The target is the plant O-methyltransferase dimerisation domain-containing protein from Arachis hypogaea.

Target sequence: MTTYMMASISKPQIEKLREVETTCRTTREGMGSRQRKEGSYGGIPDVIHNYGKPMPLSQLVASLQIHPSKTSFVHRLMRILVHSNFFTTKDVPSNDLEIEIGYVLTDSSMLLLKDNPLSLSPLVAAMLDPIMIKPWNQMSTWFKNDDPTPFVTEYGTPFFDYASHVPKLNEIFNDAMASDARLVSKLLKKSN

Starting minibinder: MTLKEKMKEHYQNYLDTEKILKNMKDTEPTIAFKSYLKMMKSLMKIWGSIKVTDKDYEELFGGD

All structures and binding outcomes here are predicted by computation, not measured.

## Variant 1: I20F/T53I

For I20F/T53I, predicted binding is far worse than for the reference (the best design so far, here the starting one). Binder I20, in helix 1, rests against target L188, and loop residue T53 against target P158. Both mutations add hydrophobic bulk that may not fit, but the variant cannot be placed reliably enough to tell.

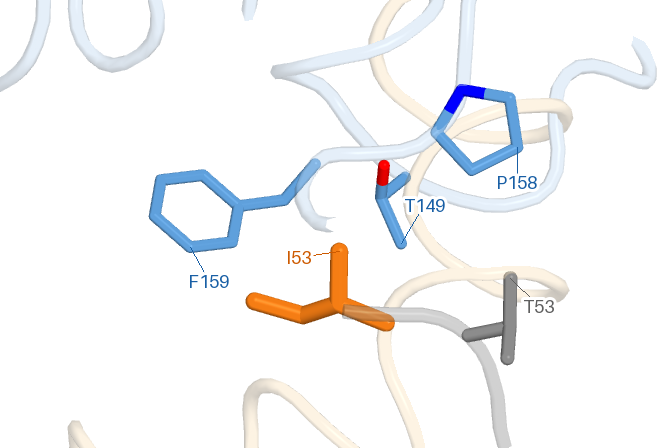
T53I overlaid on the reference pose near target T149, P158 and F159, with the old side chain gray, the new one orange and target residues blue. Dashes in these pictures mark polar contacts in a single prediction; some don't hold up in repeat predictions, and the text doesn't count them.

## Variant 2: K6H/L21M

The binder bearing K6H/L21M is predicted to hold the target far less well than the reference. In binder helix 1, K6 only grazes target N174 and M177, and L21 target L188. Such light contacts do not explain why the variant has no dependable binding mode.

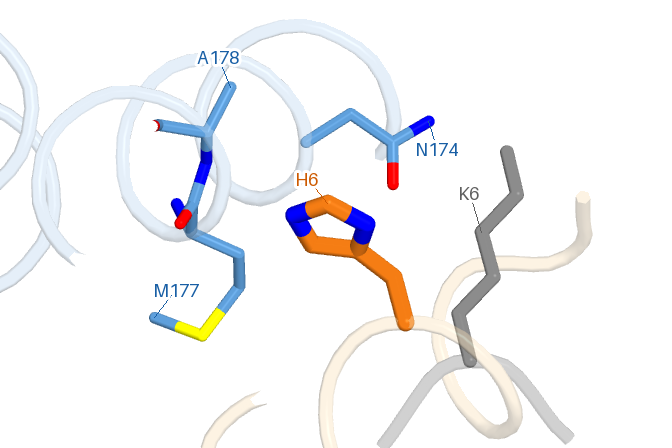
K6H beside target N174, M177 and A178.

## Variant 3: M24W/M40Y

For M24W/M40Y, the computed call is far worse. Binder loop residue M24 originally meets target S191, while M40, in helix 2, lies against target L123. No convincing complex emerges, perhaps because a rigid ring cannot adapt as methionine does at one or both sites.

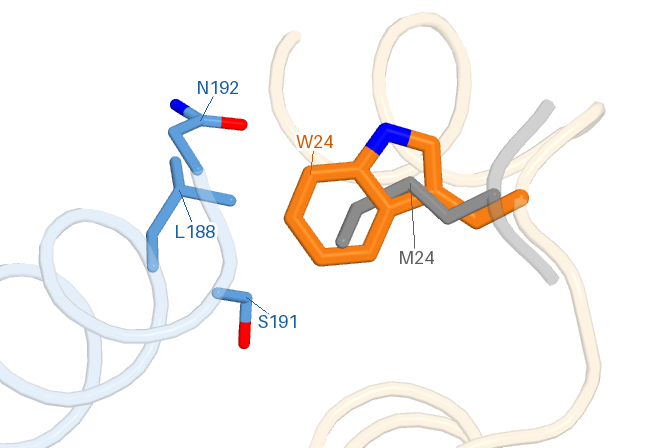
M24W overlaid on the reference pose near target L188, S191 and N192.

## Variant 4: K4L/M40Y

With K4L/M40Y, binding is expected to be severely compromised. The binder gives up the helix 1 lysine that leans on target F160, and its placement becomes uncertain. A second loss involving M40Y suggests that tyrosine fits poorly beside target L123, though neither variant isolates it.

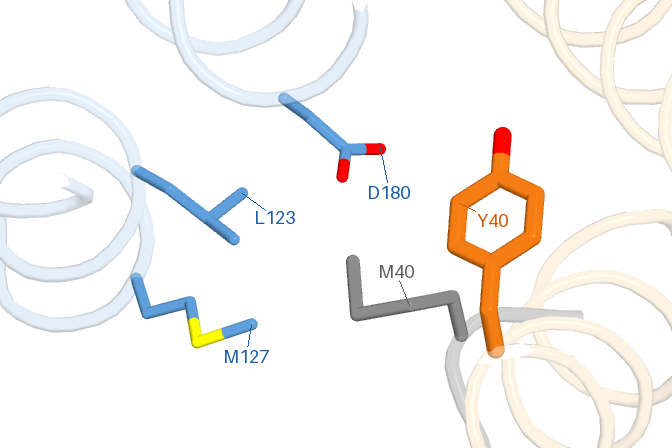
M40Y overlaid on the reference pose near target L123, M127 and D180.

## Variant 5: K6I/I50L

The K6I/I50L variant is predicted to bind far less strongly. Binder I50, in helix 2, normally sits among target W136, M139 and P150. Leucine keeps that hydrophobic character, whereas K6I removes a charge at the interface's edge. Without a trustworthy pose, the cause stays open.

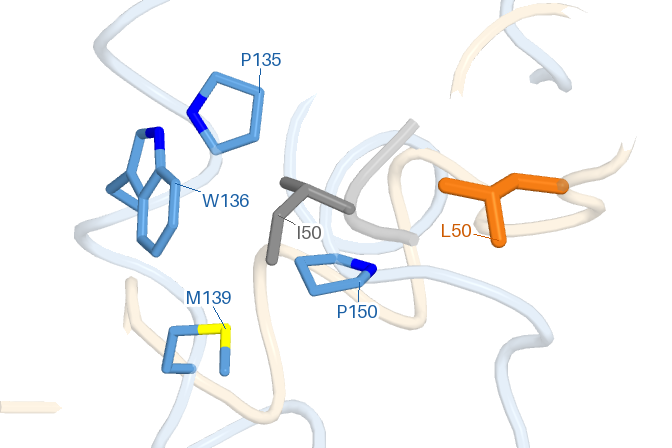
I50L overlaid on the reference pose near target P135, W136, M139 and P150.

## Variant 6: I50V/D56E

In models of the complex, I50V/D56E binds more favorably than the reference. Binder V50 trades target M139 for P135, keeping W136, P150 and the backbone hydrogen bond with F151. In helix 3, E56 touches target F160 as aspartate does. Binder L37 and T53 gain target V184 and P148 respectively, while binder V52 loses target F159. The smaller valine or longer glutamate may seat the binder better. Both are carried forward.

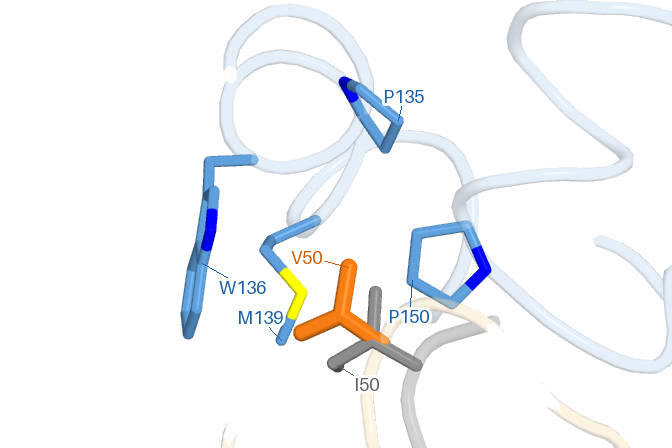
I50V among target P135, W136, M139 and P150.

## Variant 7: L43Q/V50I

For L43Q/V50I, the predicted interface is far worse, with no well-defined arrangement. A neutral amide replaces the helix 2 leucine lying against target M127, and binder position 50 reverts to isoleucine. Since the starting design accommodates I50, lost hydrophobic contact at 43 may contribute, but so may the reversion.

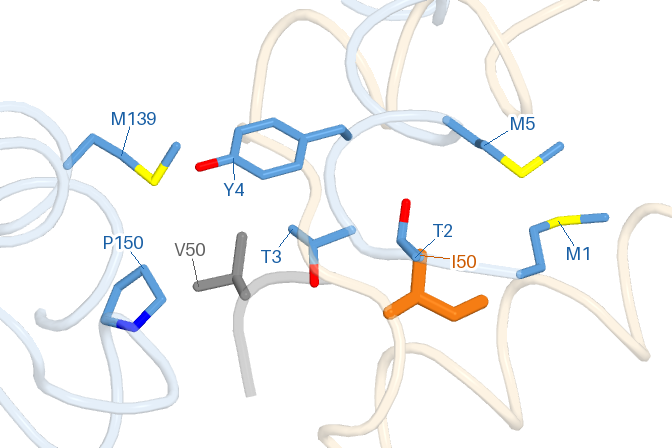
V50I overlaid on the reference pose near target M1 to M5, M139 and P150.

## Variant 8: L3G/F33M

The binder bearing L3G/F33M is modelled to stick far less well than the reference and cannot be positioned reliably. Glycine removes the helix 1 side chain that meets target F159, F160 and F173, and may loosen the helix. F33M removes a helix 2 ring from target V184, L187 and L188. Either hydrophobic anchor could matter.

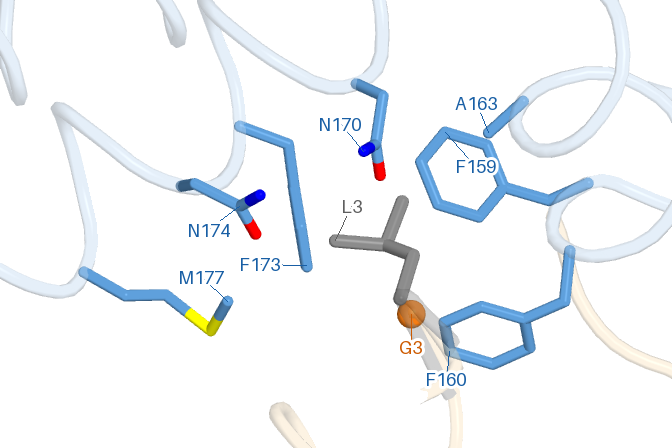
L3G near target F159, F160, F173 and M177.

## Variant 9: L3H/V50F

The prediction for L3H/V50F is far worse, and its bound geometry is unresolved. Histidine may be too polar for the target phenylalanines around binder position 3, and phenylalanine too large for valine's place among target P135, W136 and P150.

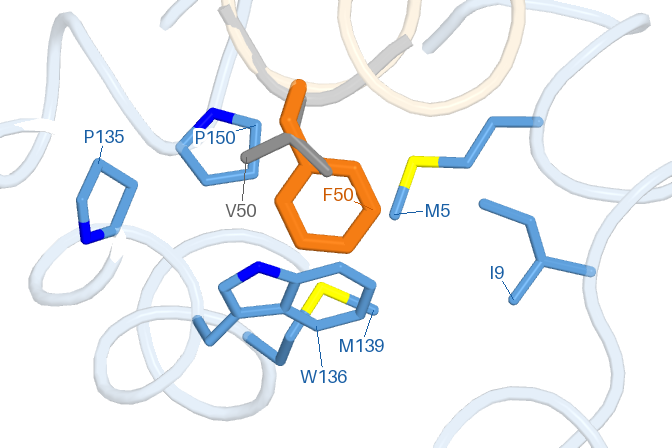
V50F near target P135, W136, M139 and P150.

## Variant 10: K6R/L37V

If K6R/L37V were made, binding would be expected to suffer greatly. Binder R6 gains a hydrogen bond to target N174, and binder L21 settles against target L188, but the shorter V37 in helix 2 loses target V184. That loss may outweigh the gains, although the starting design also lacks this contact, so the explanation is incomplete.

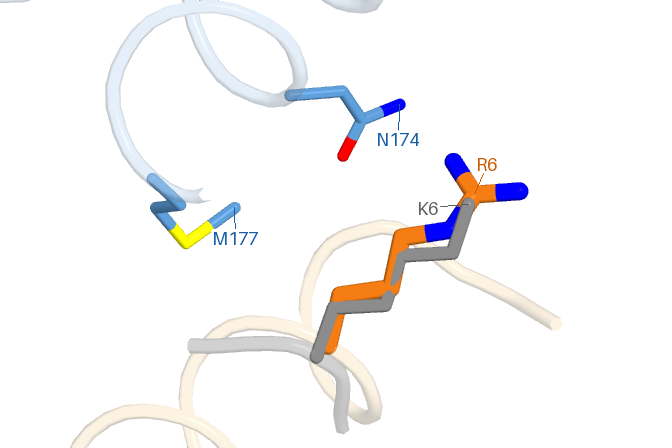
K6R beside target N174 and M177.

## Variant 11: L3Y/K4Y

The L3Y/K4Y variant is computed to bind far less strongly. Binder L3 and K4 both contact target F160 in the reference, whereas the variant finds no clear placement. Adjacent tyrosines may crowd this patch despite its aromatic character.

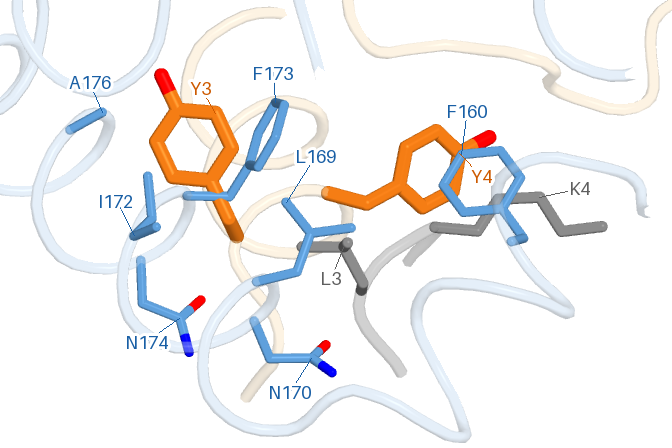
L3Y/K4Y overlaid on the reference pose near target F160, N170, F173 and N174.

## Variant 12: I46V/D54P

In the modelled complex, I46V/D54P binds about as favorably as the reference. Valine in helix 2 keeps target W136 but loses L17. Proline in helix 3 gives up a hydrogen bond to target T3 and only skims P148. Those lost contacts appear dispensable, unless the mutations offset each other. Neither mutation is kept.

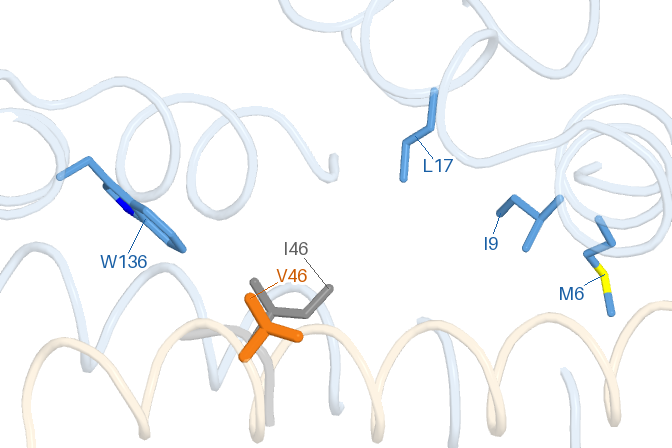
I46V near target M6, I9, L17 and W136.

## Variant 13: P29A/K51S

For P29A/K51S, predicted binding is better. In helix 2, binder S51 loses lysine's packing and hydrogen bond with target M132, retains F151 and F159, and adds a backbone hydrogen bond with F159. Binder V50 gains one from its backbone to target T149, while binder T53 leaves target P148. Serine may let the backbone approach more closely. Neither residue at binder position 29 makes steady contact here, but alanine could favor helix 2. Both mutations join the reference.

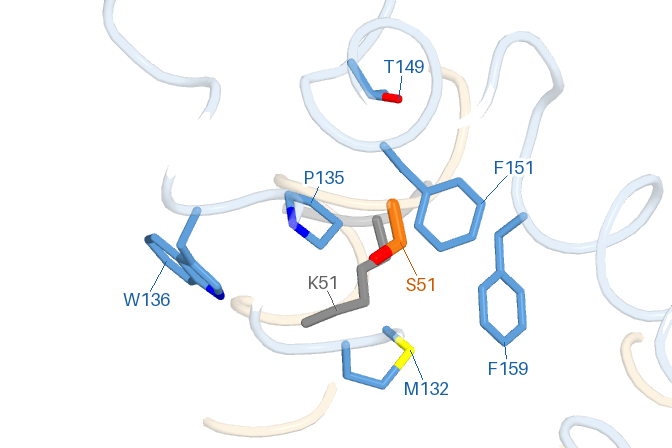
K51S near target M132, T149, F151 and F159.

## Variant 14: Y36G/M40A

The binder bearing Y36G/M40A is predicted to grip far less well than the reference. In helix 2, losing Y36 removes packing with target I14 and L183 and a hydrogen bond to D180, while A40 cannot reach target L123. The binder shifts, leaving G36 just brushing target L111 and L120 and parting binder L37 and W47 from target V184 and F160 respectively. New contacts, including binder F33 with target L118, apparently cannot compensate.

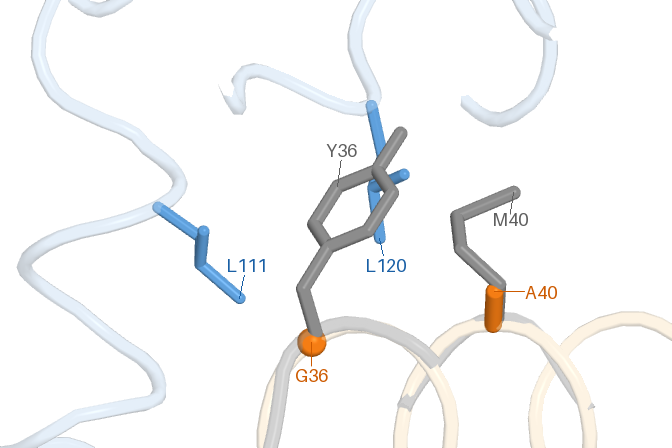
Y36G/M40A near target L111 and L120, with the old binder overlaid on the new pose.

## Variant 15: A29G/V50L

For A29G/V50L, the computed call is essentially no difference. Binder position 29 still lacks steady contact, and L50 keeps valine's interactions while adding target M139. Leucine thus seems tolerated, which casts suspicion on K6I in variant 5, albeit in a different background. The reference stands.

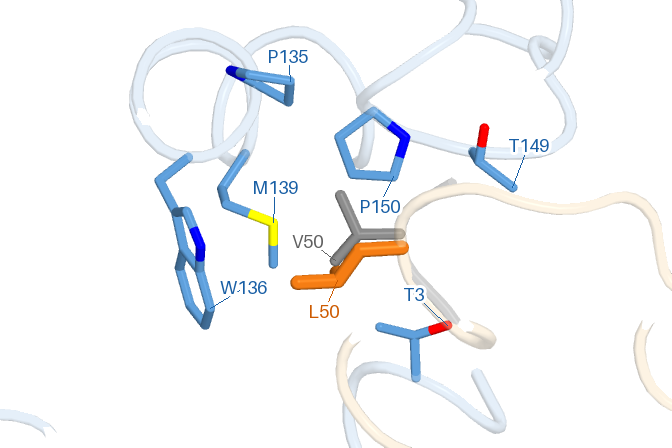
V50L near target W136, M139, T149 and P150.

## Variant 16: Y14L/S51E

With Y14L/S51E, binding is expected to weaken. Leucine in helix 1 cannot supply tyrosine's hydrogen bond to target D180. Binder E51 contacts target M132 and P135 instead of F151 and F159. Binder V52 regains target F159, but binder W47 loses target F160 and V50 its bond to target T149. Either mutation could be responsible.

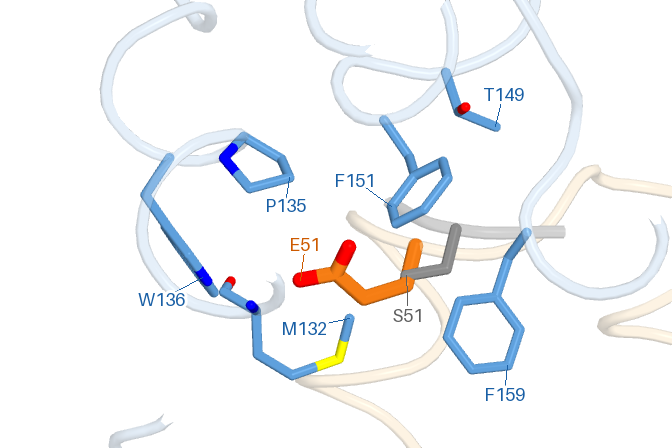
S51E near target M132, P135, F151 and F159.

## Variant 17: M39D/L43E

The M39D/L43E variant is predicted to bind more strongly. In helix 2, D39 exchanges methionine's contact with target I14 for contact with K11 and a hydrogen bond to its backbone. Binder E43 stays against target M127 and forms a salt bridge with R18, although binder S51 loses its backbone bond to target F159. The acids plausibly suit this basic patch, offering a charge that the glutamine of variant 7 lacks. Both are kept, their separate contributions unknown.

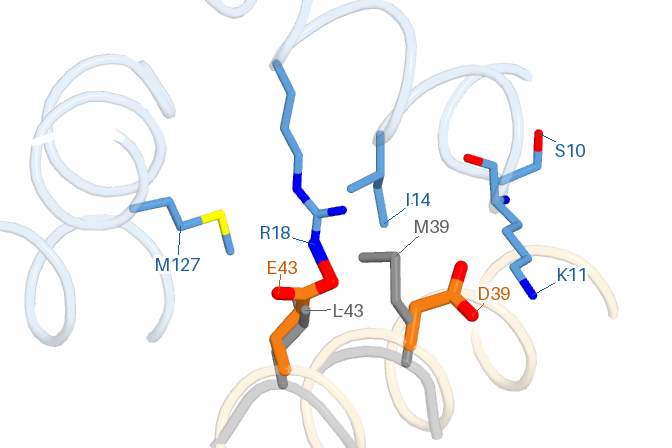
M39D/L43E near target S10, K11, I14, R18 and M127.

## The resulting design

The best design carries P29A/M39D/L43E/I50V/K51S/D56E. It is predicted to bind far better than the start, with a confidently modelled interface.

Final sequence: MTLKEKMKEHYQNYLDTEKILKNMKDTEATIAFKSYLKDMKSEMKIWGSVSVTDKEYEELFGGD

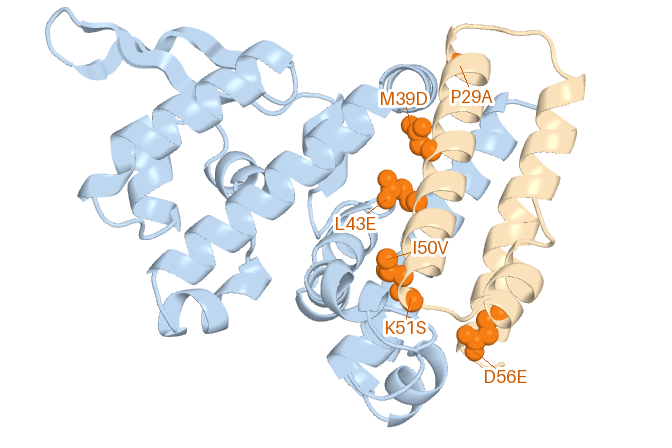
The final complex, with the target pale blue, the binder pale orange and side chains that differ from the start as orange spheres.

## What the target wants

The predictions favor hydrophobic anchors: binder L3, M7 and W47 against the target's F159, F160 and F173 cluster, binder F33 and L37 around target V184, and a flexible M40 against target L123 and M127. Binder position 50 suits valine or leucine beside target W136 and P150, with its backbone bonded to F151, and a small serine works at binder position 51.

They also favor specific polar partners: binder H10, Y14 and Y36 hydrogen-bonding to target D180, and acids at binder positions 39 and 43 facing target K11 and R18.

Because all mutations come in pairs, warnings about single positions are inferences. The predictions argue against adding aromatic bulk at the interface, stripping the side chains from binder positions 36 and 40, or giving up hydrogen bonds to target D180. Every variant that replaces binder L3, K4, K6 or M40 is predicted to bind far worse, so these are best left alone, even the lightly engaged K6.